Student: The target is acyl carrier protein from Hyphomicrobiales: MSTSTTKLADIIREALELPDTYPADKLMYSETPGWDSLAHMRIVAAVEEHFNIMMELDDITDFSDYDKGRAILIRHGV

The starting binder is this nanobody: EVQLVESGGGLVQAGGSLRLSCVASGITIGTHSMAWYRQPPGNERDWVATIRGDAIYYADSVKGRFTVSRDNAKNTLYLQMNSLEPEDTATYYCWDGKRRIWGQGTLVTVSS

The two are predicted to dock like this:
């Protein structure tokens, strides 16, 4: 899963102004610097645009960290 | 040319204090995200602290000992490090989130 999972981490890093080397397993809502509710919706929008998916409310509320984001992408076939 | 230049590192005994500076040129540090990271010898670069607008975040390992601040008049980001421990030994890097650039690093060595 290198391409999709790599791009997911990059989307989050770019939205939060984090370095390209920030560990993906430490990308967590409300813990990672700058990942507040406003940034969360920017991240969701960027993920939807890049992967051409529409996250439902349950997806948005479930998207609490990088691993959860990977699971959401899998459920959407990406 | 956009640059970040760290200074203030050196050798200090455990329990001591240092203040690091990161002077930006070619960019105004304003209110966008800036951060301190550190790379202990032989290890990966670890997050230390972030300032974004008025919000300030610290890694658990430095809370209560380190303070980040910025001085817009001097275009400088600071890291005040108190109660230093040998595990704080690292090269400290300044990160500018808007331009996505690193400084060159400044070495801090904490001896026991």

Every structure and binding effect here is a computed prediction, not a measurement.

Numbering each chain sequentially, what verdict would you give changing the binder's tyrosine 57 to arginine and tryptophan 95 to proline?

Tutor: Unfavourable; predicted binding goes down. The substitutions remove aromatic rings from the binding loops CDR2 and CDR3, respectively. Neither this design nor its parent, the starting nanobody, can be placed reliably on the target, so contacts cannot explain the decline.

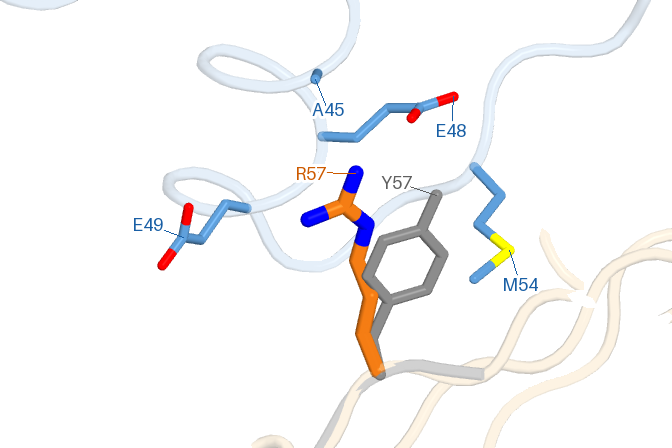
Tyrosine 57 to arginine, with the parent overlaid on the new pose, the old side chain gray, the new one orange, and target Ala45, Glu48, Glu49 and Met54 blue. Dashes in these pictures mark polar contacts in a single prediction; a bond that most other predictions lack is treated as absent in the text.

Student: If histidine 32 to leucine and glycine 97 to serine were adopted, would they be worth keeping?

Tutor: No, modelled binding declines. CDR1 trades a polar ring for a hydrophobic side chain, and CDR3 loses a flexible glycine. Where the nanobody sits remains uncertain, and neither substitution can be singled out.

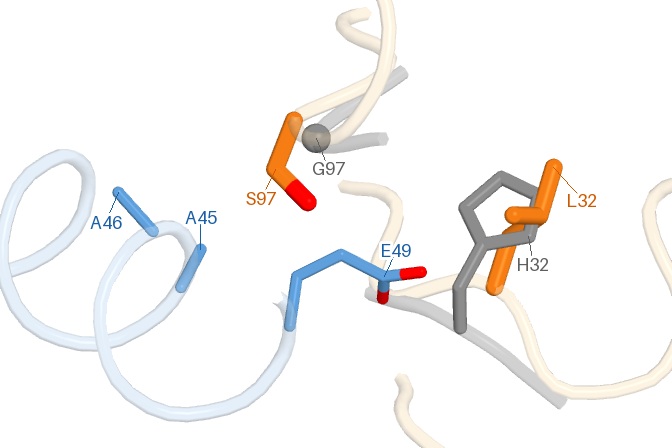
Histidine 32 to leucine and glycine 97 to serine, overlaid on the new pose with target Ala45, Ala46 and Glu49.

Student: How would you describe the impact of serine 33 to proline?

Tutor: Negative, according to the prediction. Proline removes a hydroxyl and a backbone hydrogen-bond donor from CDR1. It may also constrain the loop unhelpfully, but there are no dependable contacts to support that inference.

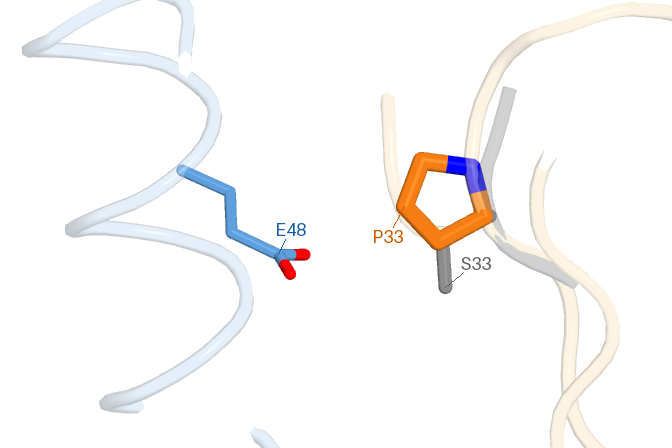
Serine 33 to proline, overlaid on the new pose with target Glu48.

Student: What is your verdict on serine 33 to phenylalanine with arginine 100 to isoleucine?

Tutor: Unfavourable; computed binding drops. Both CDR1 and CDR3 become more hydrophobic, yet the nanobody still finds no convincing site, leaving the cause open.

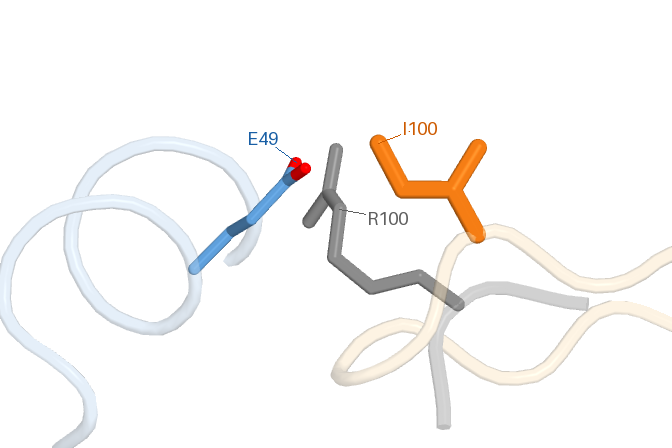
Arginine 100 to isoleucine, overlaid on the new pose with target Glu49.

Student: Would arginine 52 to glutamine and arginine 100 to asparagine be worth keeping?

Tutor: No, binding is expected to decline. Neutral amides replace positive charges in CDR2 and CDR3. With both designs' placements uncertain, the loss cannot be traced to a particular interaction.

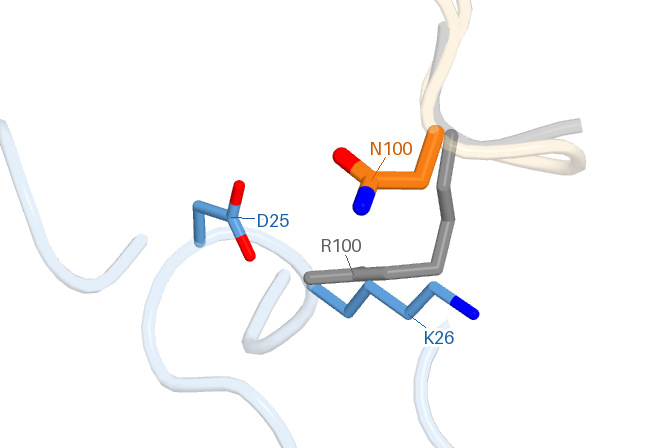
Arginine 100 to asparagine, overlaid on the new pose with target Asp25 and Lys26.

Student: What impact does arginine 100 to leucine have on its own?

Tutor: A negative one on predicted binding. There is still no trustworthy interface to inspect, but this single substitution suggests that the CDR3 arginine is useful, perhaps because its positive charge suits an acidic target.

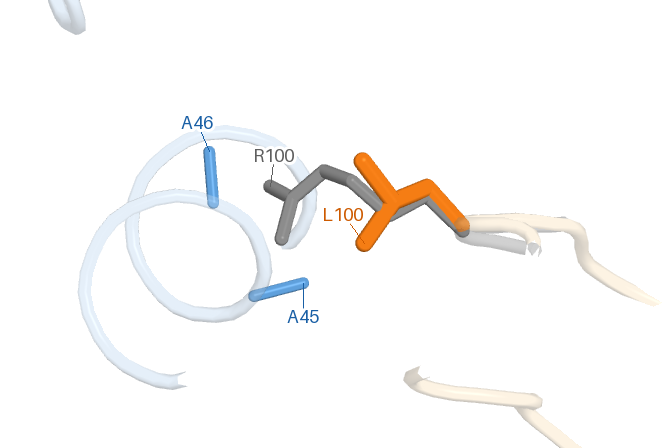
Arginine 100 to leucine, overlaid on the new pose with target Ala45 and Ala46.

Student: What verdict would you give lysine 98 to tyrosine?

Tutor: Neutral; modelled binding is about flat. Exchanging a flexible, charged CDR3 side chain for an aromatic one leaves the binding site unresolved. The starting nanobody remains the parent.

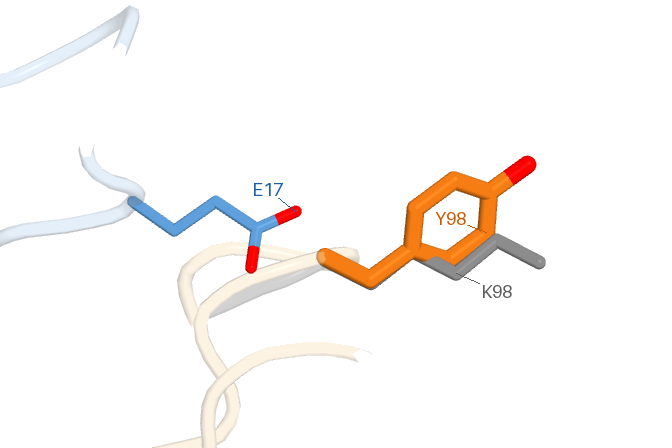
Lysine 98 to tyrosine, shown with target Glu17.

Student: If methionine 34 to valine and arginine 52 to leucine were adopted, would they be worth keeping?

Tutor: Yes, predicted binding improves greatly, and this design becomes the parent. The nanobody now takes up a well-defined position against the target's loop residues around Glu17 and Pro33. Its Leu52, in CDR2, grazes target Glu17 and Gly34, while its Val34, in CDR1, makes no consistent contact.

A shorter, uncharged side chain at 52 may fit more easily there, or valine may alter how CDR1 is supported. Such light contacts do not explain so large a gain, and neither substitution can take the credit alone.

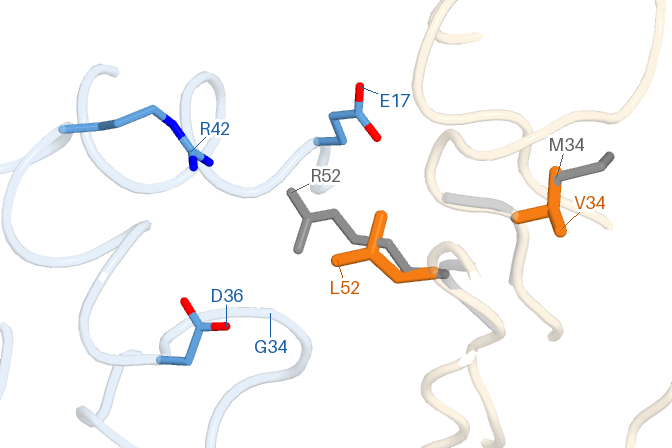
Methionine 34 to valine and arginine 52 to leucine, with target Glu17, Gly34, Asp36 and Arg42.

Student: How would you describe the impact of histidine 32 to leucine with leucine 52 to methionine?

Tutor: Strongly negative in the prediction. In the parent, both binder residues brush target Glu17, and Leu52 also reaches target Gly34; afterwards, the nanobody has no reliable placement. Leucine may be a poorer neighbour than histidine for an acidic side chain, though those faint contacts hardly account for the size of the loss.

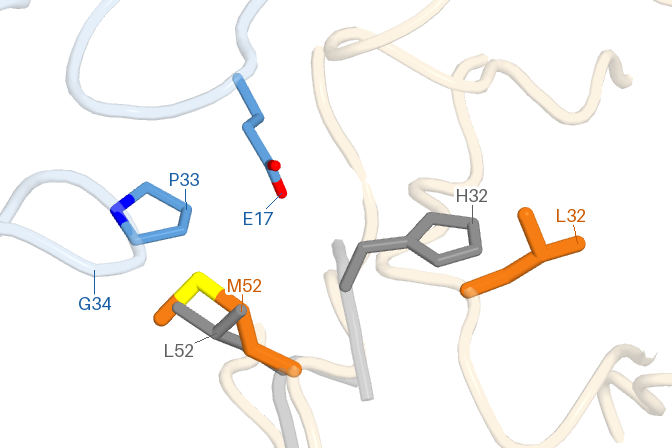
Histidine 32 to leucine and leucine 52 to methionine, overlaid on the parent's pose with target Glu17, Pro33 and Gly34.

Student: What is the verdict on tyrosine 57 to threonine with arginine 100 to valine?

Tutor: Very unfavourable; computed binding falls sharply. The parent's Tyr57 rests against target Pro33, while its Arg100 forms a salt bridge with target Asp20 and a hydrogen bond to the backbone of target Leu18. Valine's side chain can make neither bond, and threonine offers less packing surface than a ring. Either loss could explain why the complex is no longer well defined.

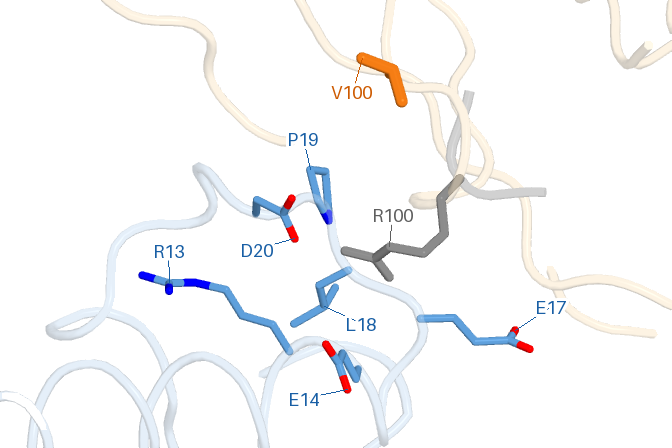
Arginine 100 to valine, overlaid on the parent's pose with target residues including Leu18 and Asp20.

Student: Would threonine 50 to glutamate and tryptophan 95 to valine be worth adopting?

Tutor: No, predicted binding declines steeply, and the placement becomes uncertain. The parent's Thr50, in CDR2, lies against target Pro33. Its Trp95 covers target Leu18 and Pro19 and hydrogen-bonds to the backbone of target Glu17. Valine is probably too small for that role, and glutamate would bring a charge beside a nonpolar proline ring.

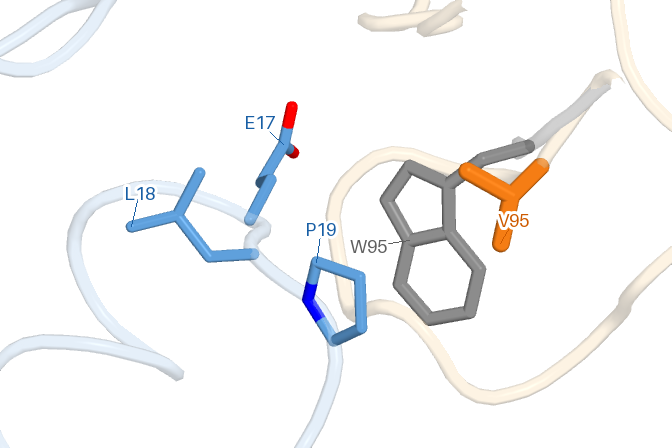
Tryptophan 95 to valine, overlaid on the parent's pose with target Glu17, Leu18 and Pro19.

Student: And the impact of threonine 50 to isoleucine with tryptophan 95 to phenylalanine?

Tutor: Negative for modelled binding, though the interface survives. Binder Ile50 still meets target Pro33, and binder Phe95 keeps the packing against Leu18 and Pro19. Lacking tryptophan's ring NH, however, it loses the hydrogen bond to the target's Glu17 backbone.

Elsewhere, binder Ser33 gains a hydrogen bond to target Glu17 and binder Asp46 a salt bridge with target Lys26, while binder Tyr37 loses contact with target Tyr22. The losses apparently outweigh the gains.

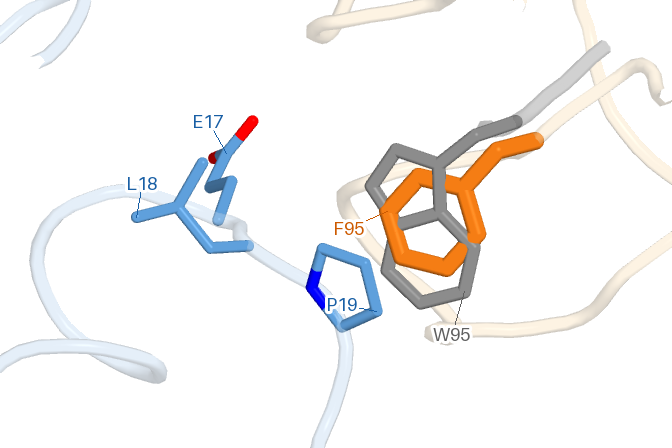
Tryptophan 95 to phenylalanine, with target Glu17, Leu18 and Pro19.

Student: What verdict would you give tryptophan 95 to arginine with glycine 97 to aspartate?

Tutor: Very unfavourable; expected binding goes far down, with no dependable arrangement left. The binder gives up the tryptophan's packing and hydrogen bond. Its Gly97 only skims target Glu17 in the parent, so aspartate there might add crowding and charge repulsion.

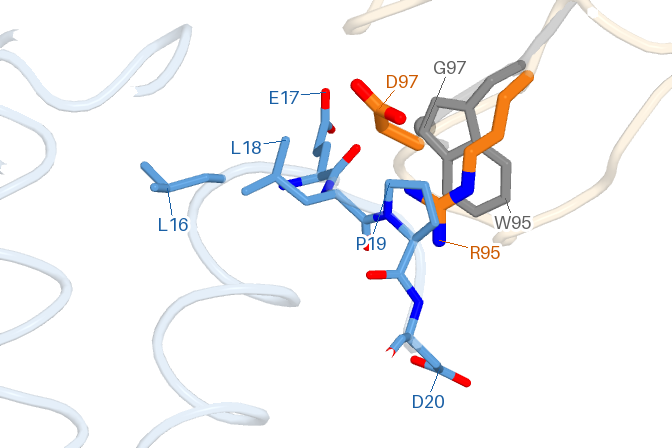
Tryptophan 95 to arginine and glycine 97 to aspartate, overlaid on the parent's pose with target Leu16 through Asp20.

Student: If leucine 52 to threonine and arginine 100 to phenylalanine were adopted, would you keep them?

Tutor: No, computed binding declines heavily, and the nanobody's position becomes unclear. Phenylalanine cannot reproduce arginine's polar bonds to target Leu18 and Asp20. That fits the other losses on replacing Arg100, although giving up leucine's light contact with target Glu17 and Gly34 may contribute.

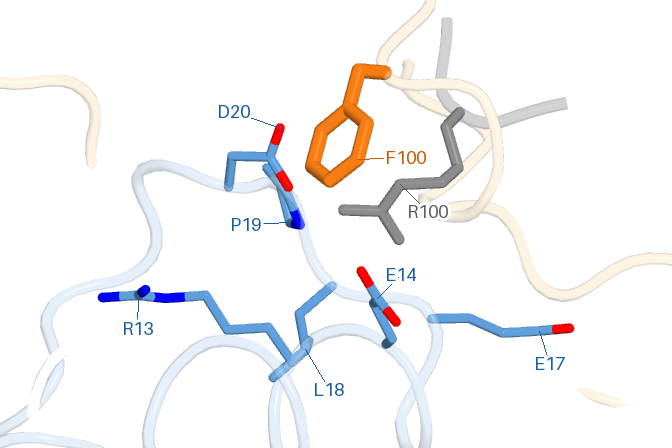
Arginine 100 to phenylalanine, overlaid on the parent's pose with target residues including Glu17, Leu18 and Asp20.

Student: How would you describe the impact of histidine 32 to serine with leucine 52 to asparagine?

Tutor: Negative, the prediction says. Binder Ser32 keeps histidine's marginal contact with target Glu17, but binder Asn52 no longer reaches the target consistently, whereas leucine grazes Glu17 and Gly34. A short polar side chain may suit this spot poorly, though the two effects are not separated.

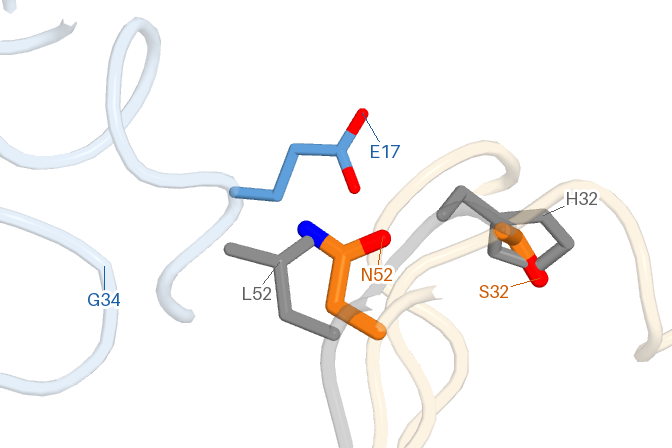
Histidine 32 to serine and leucine 52 to asparagine, with target Glu17 and Gly34.

Student: What is your verdict on leucine 52 to phenylalanine with aspartate 54 to serine?

Tutor: Favourable; predicted binding goes up, making this the new parent. Where leucine only just reaches the target, binder Phe52 packs against Leu16, Glu17 and Gly34. Its broad ring plausibly fills the space better. Position 54, also in CDR2, has no lasting contact before or after, but removing a negative charge could help against an acidic target, so the credit may be shared.

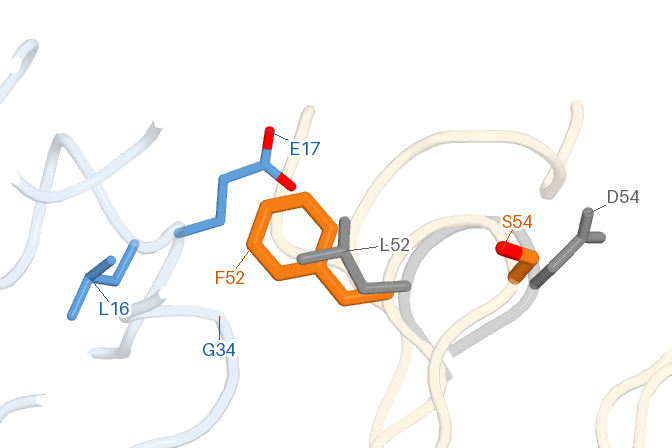
Leucine 52 to phenylalanine and aspartate 54 to serine, with target Leu16, Glu17 and Gly34.

Student: Would tyrosine 57 to tryptophan be worth keeping?

Tutor: Yes, modelled binding improves, and the substitution is carried forward. Tyrosine contacts target Pro33 and Gly34; tryptophan keeps those partners and extends across Ser30, Glu31 and Thr32. As the only substitution, it earns the credit, probably because its larger flat ring covers more of the target loop.

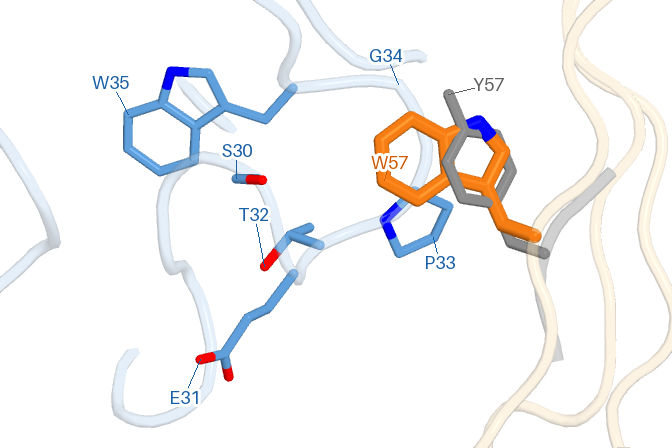
Tyrosine 57 to tryptophan, with target Ser30 through Trp35.

Student: Which design is best overall?

Tutor: This last one, predicted to bind far better than the start and with a confidently modelled interface. It carries methionine 34 to valine, arginine 52 to phenylalanine by way of leucine, aspartate 54 to serine, and tyrosine 57 to tryptophan.

Its sequence is: EVQLVESGGGLVQAGGSLRLSCVASGITIGTHSVAWYRQPPGNERDWVATIFGSAIWYADSVKGRFTVSRDNAKNTLYLQMNSLEPEDTATYYCWDGKRRIWGQGTLVTVSS

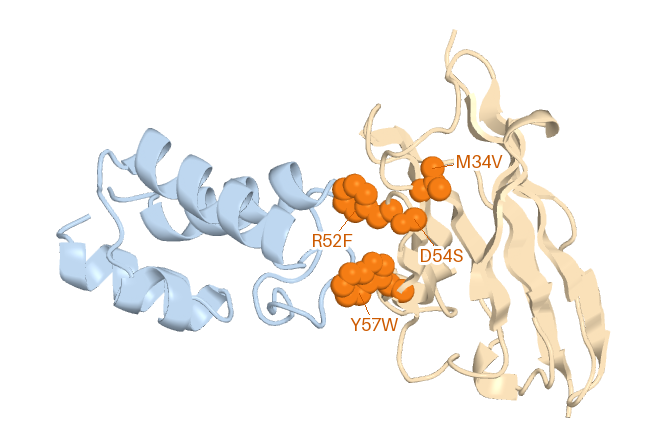
The whole final complex, with the target pale blue, the binder pale orange, and side chains that differ from the start as orange spheres.

Student: So what does this target want from a binder?

Tutor: The predictions favour broad aromatic surfaces against its loops, supported by well-placed polar bonds. In CDR2, that means Phe52 against target Leu16, Glu17 and Gly34, Trp57 along target Ser30 through Gly34, and the small, uncharged Thr50 beside target Pro33.

In CDR3, they favour tryptophan at 95, which both packs against target Leu18 and Pro19 and bonds to the Glu17 backbone. At 100 they favour arginine, whose length and charge suit target Asp20 and the Leu18 backbone.

Binder Ser33 adds packing and a backbone hydrogen bond with target Glu17. Framework aromatics complete the surface: Tyr37 meets target Pro19 and Tyr22, Trp47 meets target Tyr22 and Pro33, and Trp102 meets target Pro19.

The predictions argue against replacing the binder's Trp95 or Arg100, removing the ring at 57, or introducing leucine at 32, proline at 33, glutamate at 50 or a small polar residue at 52. Most of these cautions come from paired substitutions, so each position's share remains an inference.